A methionine on one of the target's helices lay among a phenylalanine and several alanines, forming a nonpolar patch with an arginine at its edge. Nearby, a loop and a stretch of strand offered further aromatic and charged side chains. This site belonged to an SRPBCC family protein from an Actinomycetes bacterium, and the design to be fitted against it was a 74-residue minibinder with two helices.

Target sequence: MPPRPSYRTFVVERHIGAPRVVVWETLLDFLFEVAHGYTVPGDPPPHGPGAEIHFRLGQWDLVERTLTLEPPWRRVYEIVAGAPVKLYQATTALRDDGDECLFVWSYLADIHNDGSSDDFLERARAAITAAADMVVARVQ

Starting binder: MKKKKKVSEEALDNALAFLEFYFSGVEFALEKIVKESKGDPEKLLKKIEKVLEKSEKSAKKFLEDMEKILEKSQ

The two are predicted to dock like this:
Amino acid sequence: MPPRPSYRTFVVERHIGAPRVVVWETLLDFLFEVAHGYTVPGDPPPHGPGAEIHFRLGQWDLVERTLTLEPPWRRVYEIVAGAPVKLYQATTALRDDGDECLFVWSYLADIHNDGSSDDFLERARAAITAAADMVVARVQ
Amino acid sequence: MKKKKKVSEEALDNALAFLEFYFSGVEFALEKIVKESKGDPEKLLKKIEKVLEKSEKSAKKFLEDMEKILEKSQ
């Protein structure tokens, strides 16, 4: 029998003292800021499905593509180029908690069996954790 | 029980890692502009100036965000 595929997951959660629509808009602006103008507009522009963000993380030049955008609460994207993984899909999601919200950022990765994915995923975990904290700071 | 930690090493490490990520993105954008703008120095310079101006503006906002993070981790 072939071995089961090896998947890695990560989740960061933050409770945010702001309405989710404010956090949503802050997040989308923040993503544009880290792209430094290397974006492809989606449909509908700028952030809809097909939108791309091009950026460097460590030694990897990455392209992220938005798969689903459901304002003001859910964005699903994947890395379509540059990462040493077979698959990387991620979600940013927001849920109302009264007039505040819960922010969740997560990924699922299908890794190479040769260990080449490990350093990248360590970097990705740190990057999205730091980005989540910066979004929290921005809205508070 | 325990006194609150001063600025946690983890919060500082995370903030510094994010700044490194952010500024490596500036380098990446500049590399792309140089490659894409061969043969037209005036347009190349304009594009570089725009990236640097946006990056300076964003870096100031990120410094404000970091100050909030560091204050709350005390």

All structures and binding outcomes described here were computed, and none was measured.

At the start, the binder's first helix placed Phe18 against target Phe30 and Met134, and Phe21 and Phe28 against the strand around target Phe55. Its second helix ran past target Met134, Ala137 and Arg138. Each round mutated the incumbent, the best design so far, and was judged against it.

In round 1, A15Q left the design a stronger binder in prediction. Ala15, on the first helix, had made no steady contact, and the longer glutamine only grazed target Ala130. Meanwhile binder Ala29, Lys32 and Ile33 stopped packing against target Tyr38. These contacts did not explain the gain, but the variant became the incumbent.

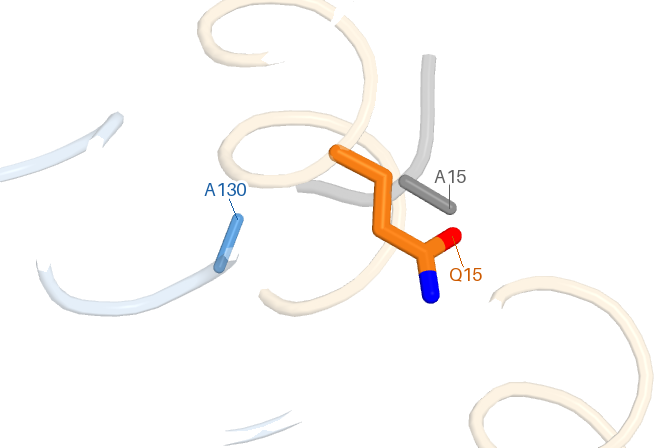
A15Q beside target Ala130, with the old side chain in gray, the new one in orange and target residues in blue. Here and below, any dashes link polar atoms that lie close in one sampled model; the text goes by what most predictions agree on, which may be fewer bonds.

In round 2, the modelled interface of F18Q+Y22E+F28M was far worse than the incumbent's. Binder Phe18 had lain among target Phe30, Val34, Ala130, Ala131 and Met134, Tyr22 against target Val34 and His36, and Phe28 along the strand. Without these three rings, the binder could not be placed reliably. Polar side chains facing a nonpolar surface were a plausible cause, although no single mutation could be blamed.

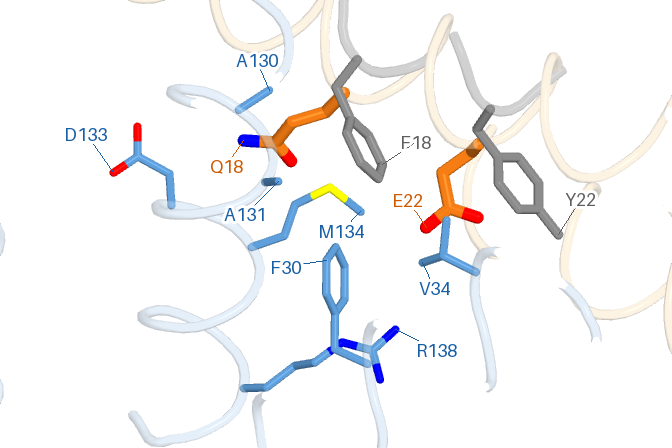
F18Q and Y22E with target Phe30, Val34, Ala130, Ala131 and Met134.

With I69V applied in round 3, binding was predicted to be enhanced. Ile69, on the second helix, had packed against target Asp133 and Met134. Valine, one carbon smaller, retained only Asp133, and binder Lys68 lost its hydrogen bond to the backbone of target Ala137. The smaller branch may have let the helix sit more comfortably, but the contacts themselves showed no advantage. I69V was carried forward.

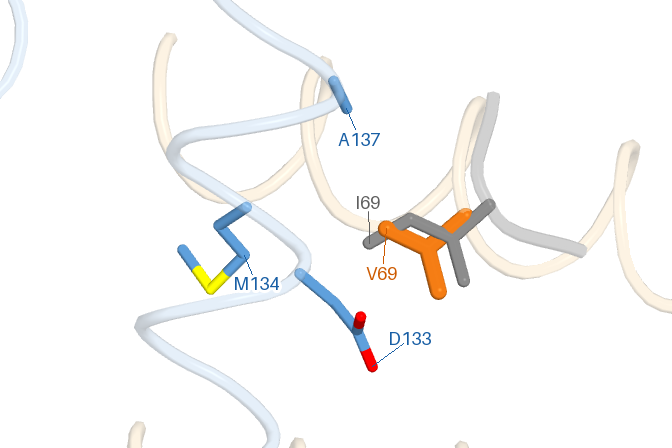
I69V with target Asp133, Met134 and Ala137.

Incorporating D65L in round 4 sharply reduced the expected affinity. Binder Asp65 had packed against target Met134 and Arg138 and formed a salt bridge with the arginine. Leucine kept the packing and also reached target Ala137, but it could not pair with a charge. Contacts from binder Phe21 to target Leu57 and from binder Lys61 to Arg138 also disappeared. Extra nonpolar surface was apparently a poor exchange for the salt bridge.

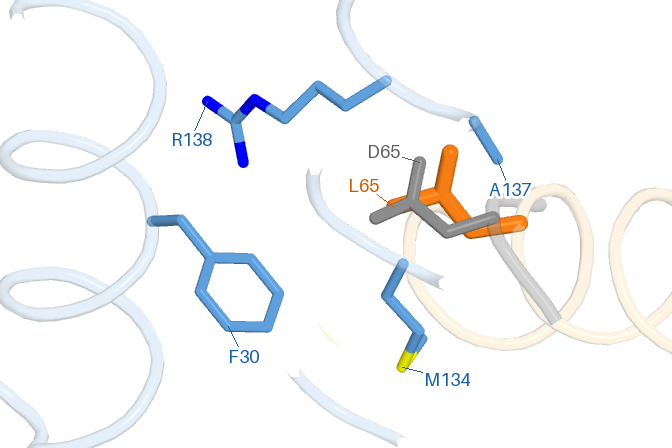
D65L with target Met134, Ala137 and Arg138.

What F28L did to predicted binding in round 5 was to leave it about as it was. The binder's ring had spanned target His54, Phe55, Arg56 and Asp61, whereas leucine met only Phe55. Binder Glu20 also replaced Phe21 against target Leu57. The ring's wider reach therefore seemed dispensable, but with no gain the incumbent stood.

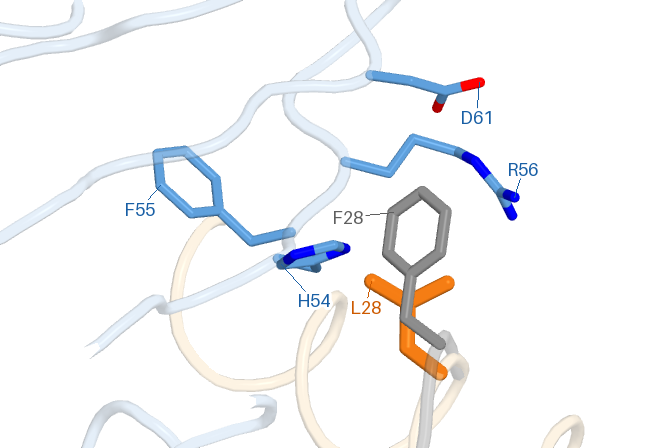
F28L with target His54, Phe55, Arg56 and Asp61.

In round 6, N14G made the design a much weaker binder in the model. Asn14, on the first helix, had rested against target Ala126, Thr129 and Ala130, and glycine scarcely reached the two alanines. Binder Phe21 also lost target Leu57, and binder Phe62 lost target Met134. Glycine both removes a side chain and makes a helix more flexible, and either effect could have loosened the fit.

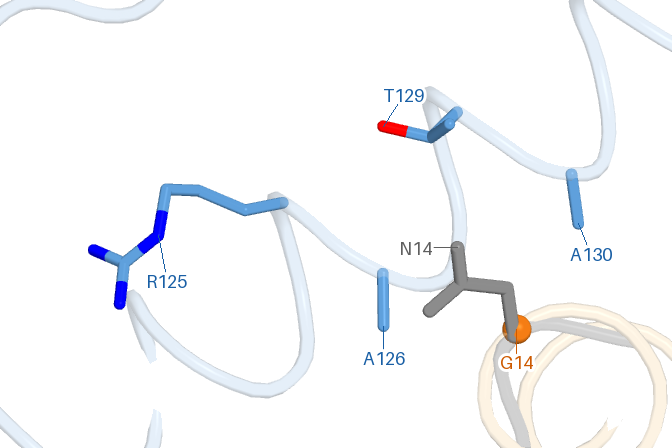
N14G with target Arg125, Ala126, Thr129 and Ala130.

Round 7 tested K3N+A17V+F62L, whose computed interface was better than the incumbent's. Binder position 3 made no steady contact before or after. Val17 kept the alanine's contact with target Ala126 and extended to Arg123. Phe62 had touched target Phe30, Glu33, Val34 and Met134, while leucine touched only Met134. Elsewhere, binder Ser24, Lys61 and Val69 gained packing on target Phe55, Glu33 and Met134, respectively, and binder Phe21 lost target Leu57. More bulk on one helix and less on the other may have improved the seating, though the contributions could not be separated. All three mutations entered the incumbent.

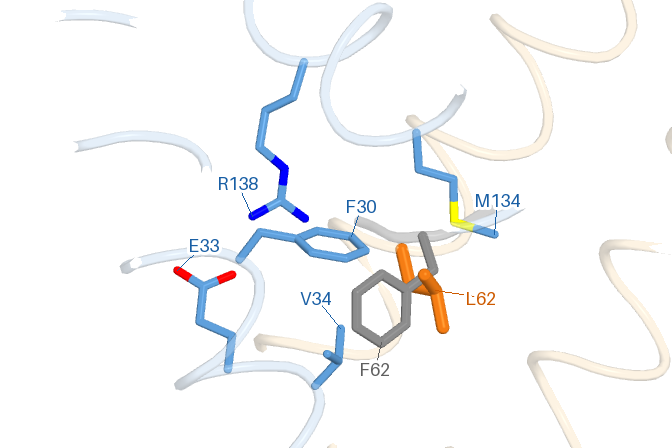
F62L with target Phe30, Glu33, Val34, Met134 and Arg138.

Round 8 applied F21S+K61L+M66I, and predicted binding was greatly reduced. Binder Phe21 had packed against target Val34, Ile53 and Phe55, and serine offered only a hydrogen bond to the backbone of target Arg56. Leu61 gave up the lysine's salt bridge to target Glu33, although it also removed a positive charge near target Arg138. Ile66 met target Met134, as methionine had. The lost nonpolar packing and the lost charge pair were both credible causes.

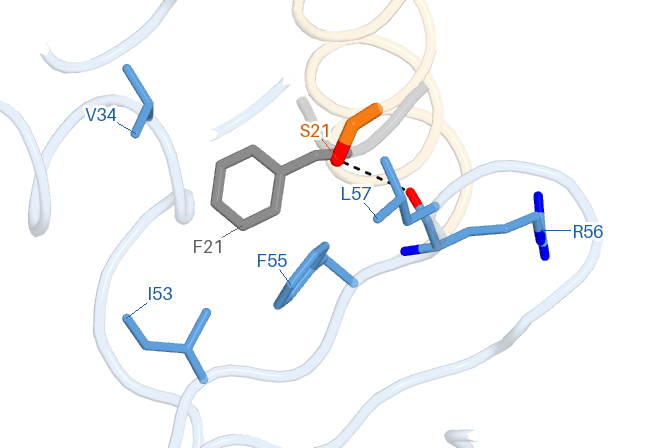
F21S with target Val34, Ile53, Phe55, Arg56 and Leu57.

Introducing Y22F in round 9 did not appreciably alter the expected affinity. Like the tyrosine, binder Phe22 packed against target Val34 and His36 and kept a backbone hydrogen bond with His36. The hydroxyl, the only group removed, seemed to contribute little. The incumbent kept its tyrosine.

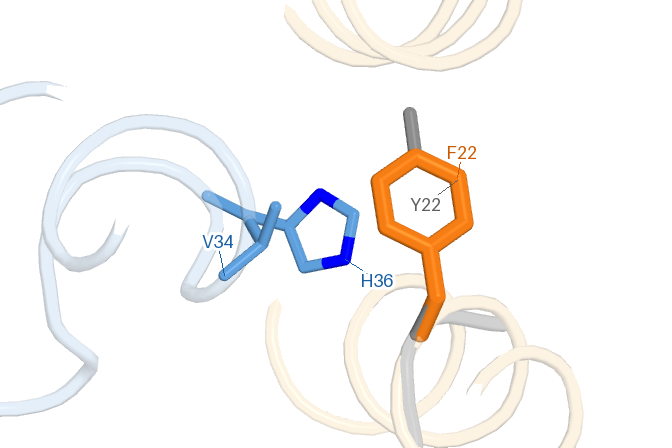
Y22F with target Val34 and His36.

In round 10, K2S left modelled binding essentially as it was. Neither lysine nor serine at this end of the binder made steady contact with the target, which probably explained the indifference. The mutation was not retained.

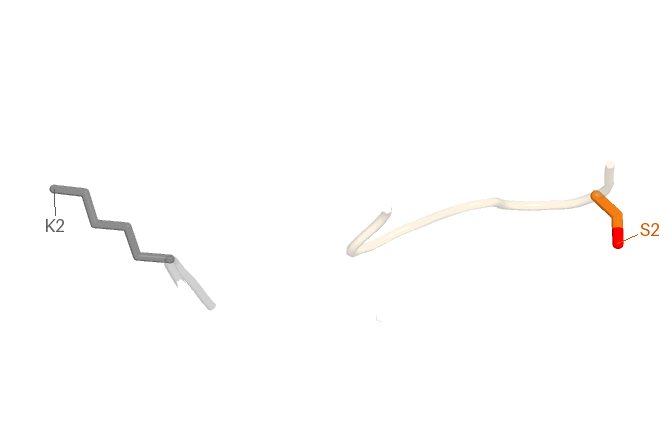
K2S, with the old binder laid onto the new pose and no target residue near enough to be drawn.

In round 11, S24Q yielded a weaker predicted binder. Binder Ser24 had nestled against target Phe55 and Arg56, hydrogen bonding to the arginine's backbone. Glutamine instead packed against target Arg56 and Leu57 and bonded to the backbone of Gly58. Binder Phe21 lost target Val34 and Ile53, and binder Phe28 lost target Asp61. Despite some new contacts on the second helix, the longer side chain seemed to disturb the first helix's close fit against the strand.

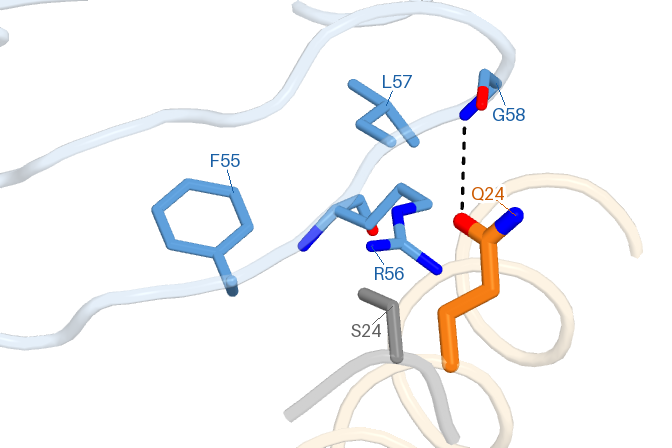
S24Q with target Phe55, Arg56, Leu57 and Gly58.

For G25S in round 12, the modelled interface was about equal to the incumbent's. Binder Gly25 had only brushed target His36 and His54. Serine added hydrogen bonds to His36 and the backbone of target Val34, but binder Val26 lost its backbone bond with His36, and binder Lys61 stopped packing against target Glu33. Gains and losses may have cancelled, and glycine stayed.

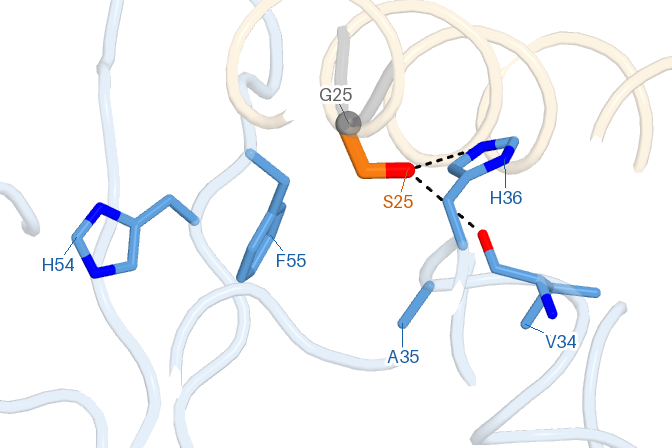
G25S with target Val34, His36 and His54.

With D13Y in place in round 13, binding was expected to be maintained. Binder Asp13 had no steady partner, whereas tyrosine reached target Ala126, and the neighbouring binder Asn14 picked up target Ala130. This added packing at the rim of the site brought no evident benefit and was not adopted.

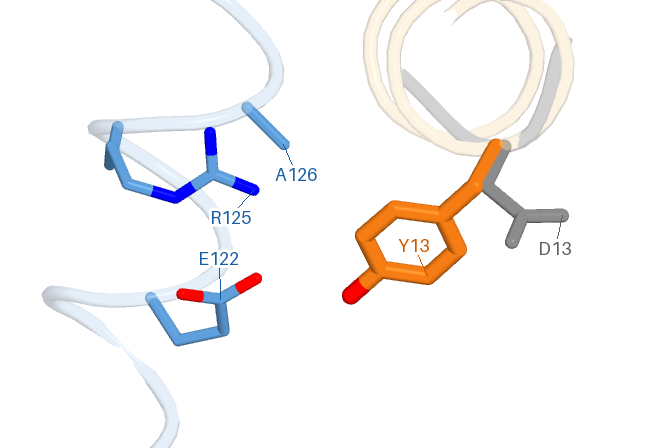
D13Y with target Glu122, Arg125 and Ala126.

Incorporating N14L+M66W+K72Q in round 14 lowered the computed affinity considerably. Binder Asn14 had by then been hydrogen bonding to target Arg125, and leucine traded that bond for wider packing across target Ala126, Thr129 and Ala130. Trp66 hardly touched target Met134, against which the flexible methionine had packed, while Gln72 preserved the lysine's hydrogen bond to target Gln140. Binder Val17 also lost target Arg123. The missing polar contact or a poorly fitting tryptophan could have been responsible.

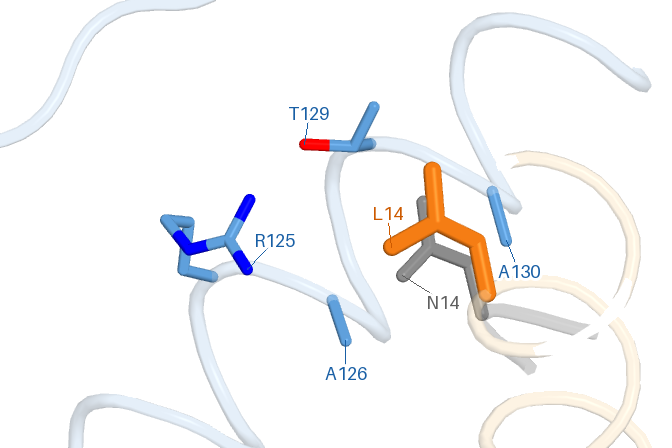
N14L with target Arg125, Ala126, Thr129 and Ala130.

What F18E+E20R+F21M did in round 15 was to weaken predicted binding severely. No dependable binding arrangement emerged. Binder Phe18 had covered target Phe30, Val34, Ala131 and Met134, an unfavorable setting for a charged glutamate. Binder Glu20 had bonded to the backbone of target Gly58 and formed a salt bridge with target Arg123, which an arginine would tend to repel. Met21 removed the ring beside target Val34, Ile53 and Phe55. Any of these might have contributed, and this was a second heavy loss involving a polar replacement for Phe18.

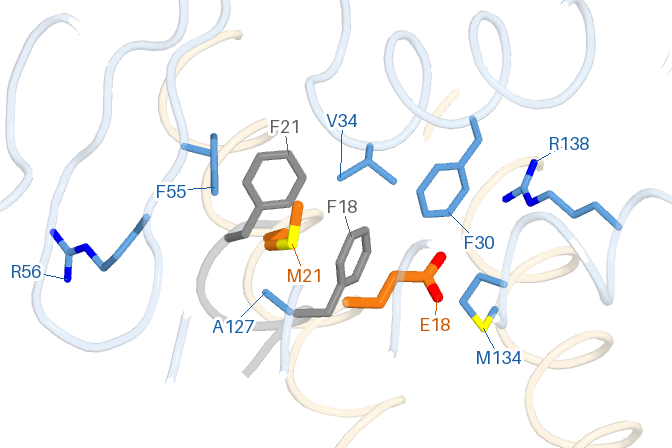
F18E and F21M with target Phe30, Val34, Phe55 and Met134.

In round 16, F21L+V26Q+K72Y left the design an equally good binder in prediction. Leu21 kept target Phe55 but lost Val34 and Ile53. Gln26 preserved the valine's packing and backbone hydrogen bond with target His36, and Tyr72 merely grazed target Gln140, to which lysine had bonded. Unless the mutations offset one another, a smaller nonpolar residue sufficed at binder position 21 and the bond from Lys72 mattered little. The incumbent remained.

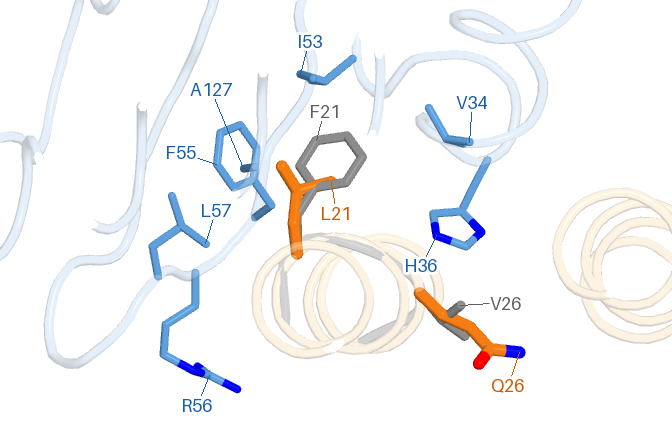
F21L and V26Q with target Val34, His36, Ile53 and Phe55.

The computed interface for S24P in round 17 was far poorer than the incumbent's. Binder Ser24 had packed against target Phe55 and Arg56 and bonded to the latter's backbone, but with proline the binder found no convincing placement. Proline lacks both serine's hydroxyl and the backbone amide hydrogen that a helix needs, so it probably distorted the first helix where it met the strand.

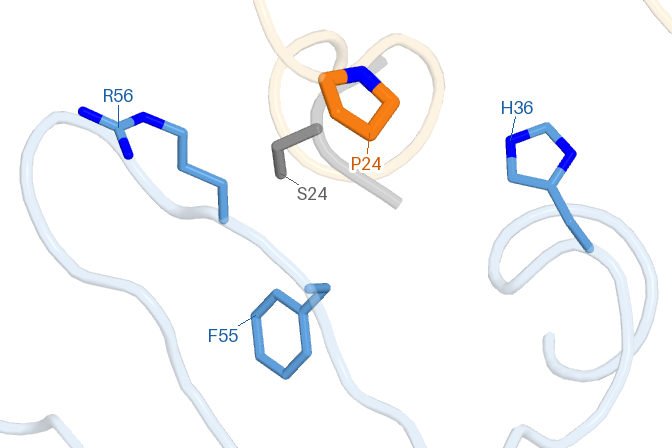
S24P with target His36, Phe55 and Arg56.

With N14D applied in round 18, predicted binding was maintained. Binder Asp14 still packed against target Ala126, and the hydrogen bond to target Arg125 became a salt bridge. Two polar side chains of similar size thus served about equally, suggesting that shape and a polar partner for the arginine mattered more than charge. Asparagine was kept.

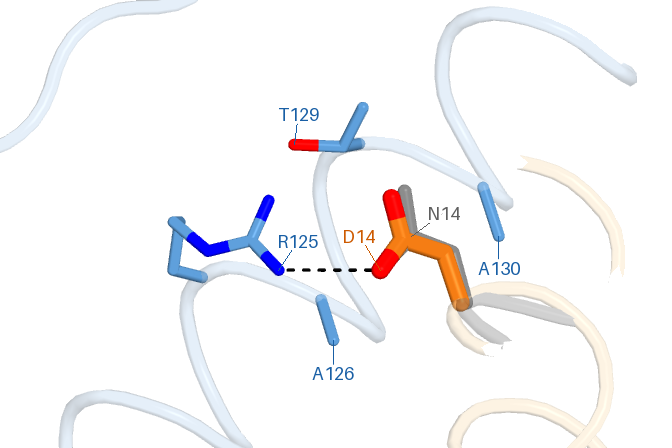
N14D with target Arg125, Ala126, Thr129 and Ala130.

Incorporating D65Q in round 19 reduced the expected affinity. Binder Gln65 packed against target Met134 and Arg138 as aspartate had, but the salt bridge was gone, and binder Lys61 stopped packing against target Glu33. Since both a polar and a nonpolar uncharged replacement had fared worse, the negative charge was probably what this position supplied. The incumbent kept Asp65.

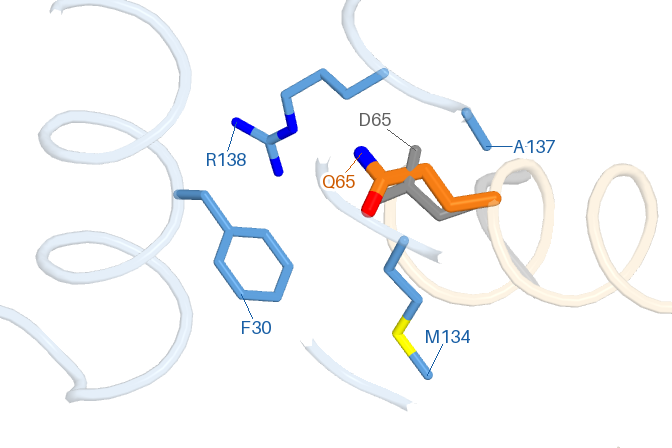
D65Q with target Met134, Ala137 and Arg138.

The best design overall was the one from round 7, carrying K3N+A15Q+A17V+F62L+I69V. It was predicted to bind far better than the starting design, and its interface was modelled with confidence.

Final binder: MKNKKKVSEEALDNQLVFLEFYFSGVEFALEKIVKESKGDPEKLLKKIEKVLEKSEKSAKKLLEDMEKVLEKSQ

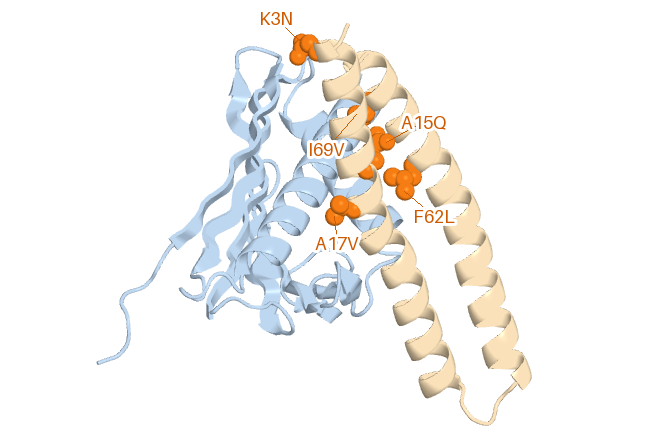
The whole final complex, with the target in pale blue, the binder in pale orange and side chains that differ from the start as orange spheres.

For this target, the predictions favored a nonpolar core flanked by matched polar groups. On the binder's first helix, Phe18 covered the patch around target Phe30 and Met134, and Phe21 met target Val34, Ile53 and Phe55, although the evidence for both came from combined mutations. Binder position 22 accepted either tyrosine or phenylalanine against target His36, and position 28 accepted leucine, as did position 21 in combination. Beside the strand, position 24 was best served by the small, hydrogen-bonding serine.

Around that core, the favored partners were asparagine or aspartate at binder position 14 for target Arg125, and aspartate at position 65 for target Arg138. Salt bridges from binder Glu20 to target Arg123 and from binder Lys61 to target Glu33 were also present, but neither was tested alone. Modest aliphatic side chains suited the rest, with valine at binder position 69 and, as part of one joint change, valine at 17 and leucine at 62. Glutamine at 15 helped for reasons that remained unclear.

The predictions argued against glycine at binder position 14, proline or a long side chain at 24, loss of the charge at 65 and, less directly, polar residues at 18 or 21. Additional contacts alone were no guarantee of better modelled binding.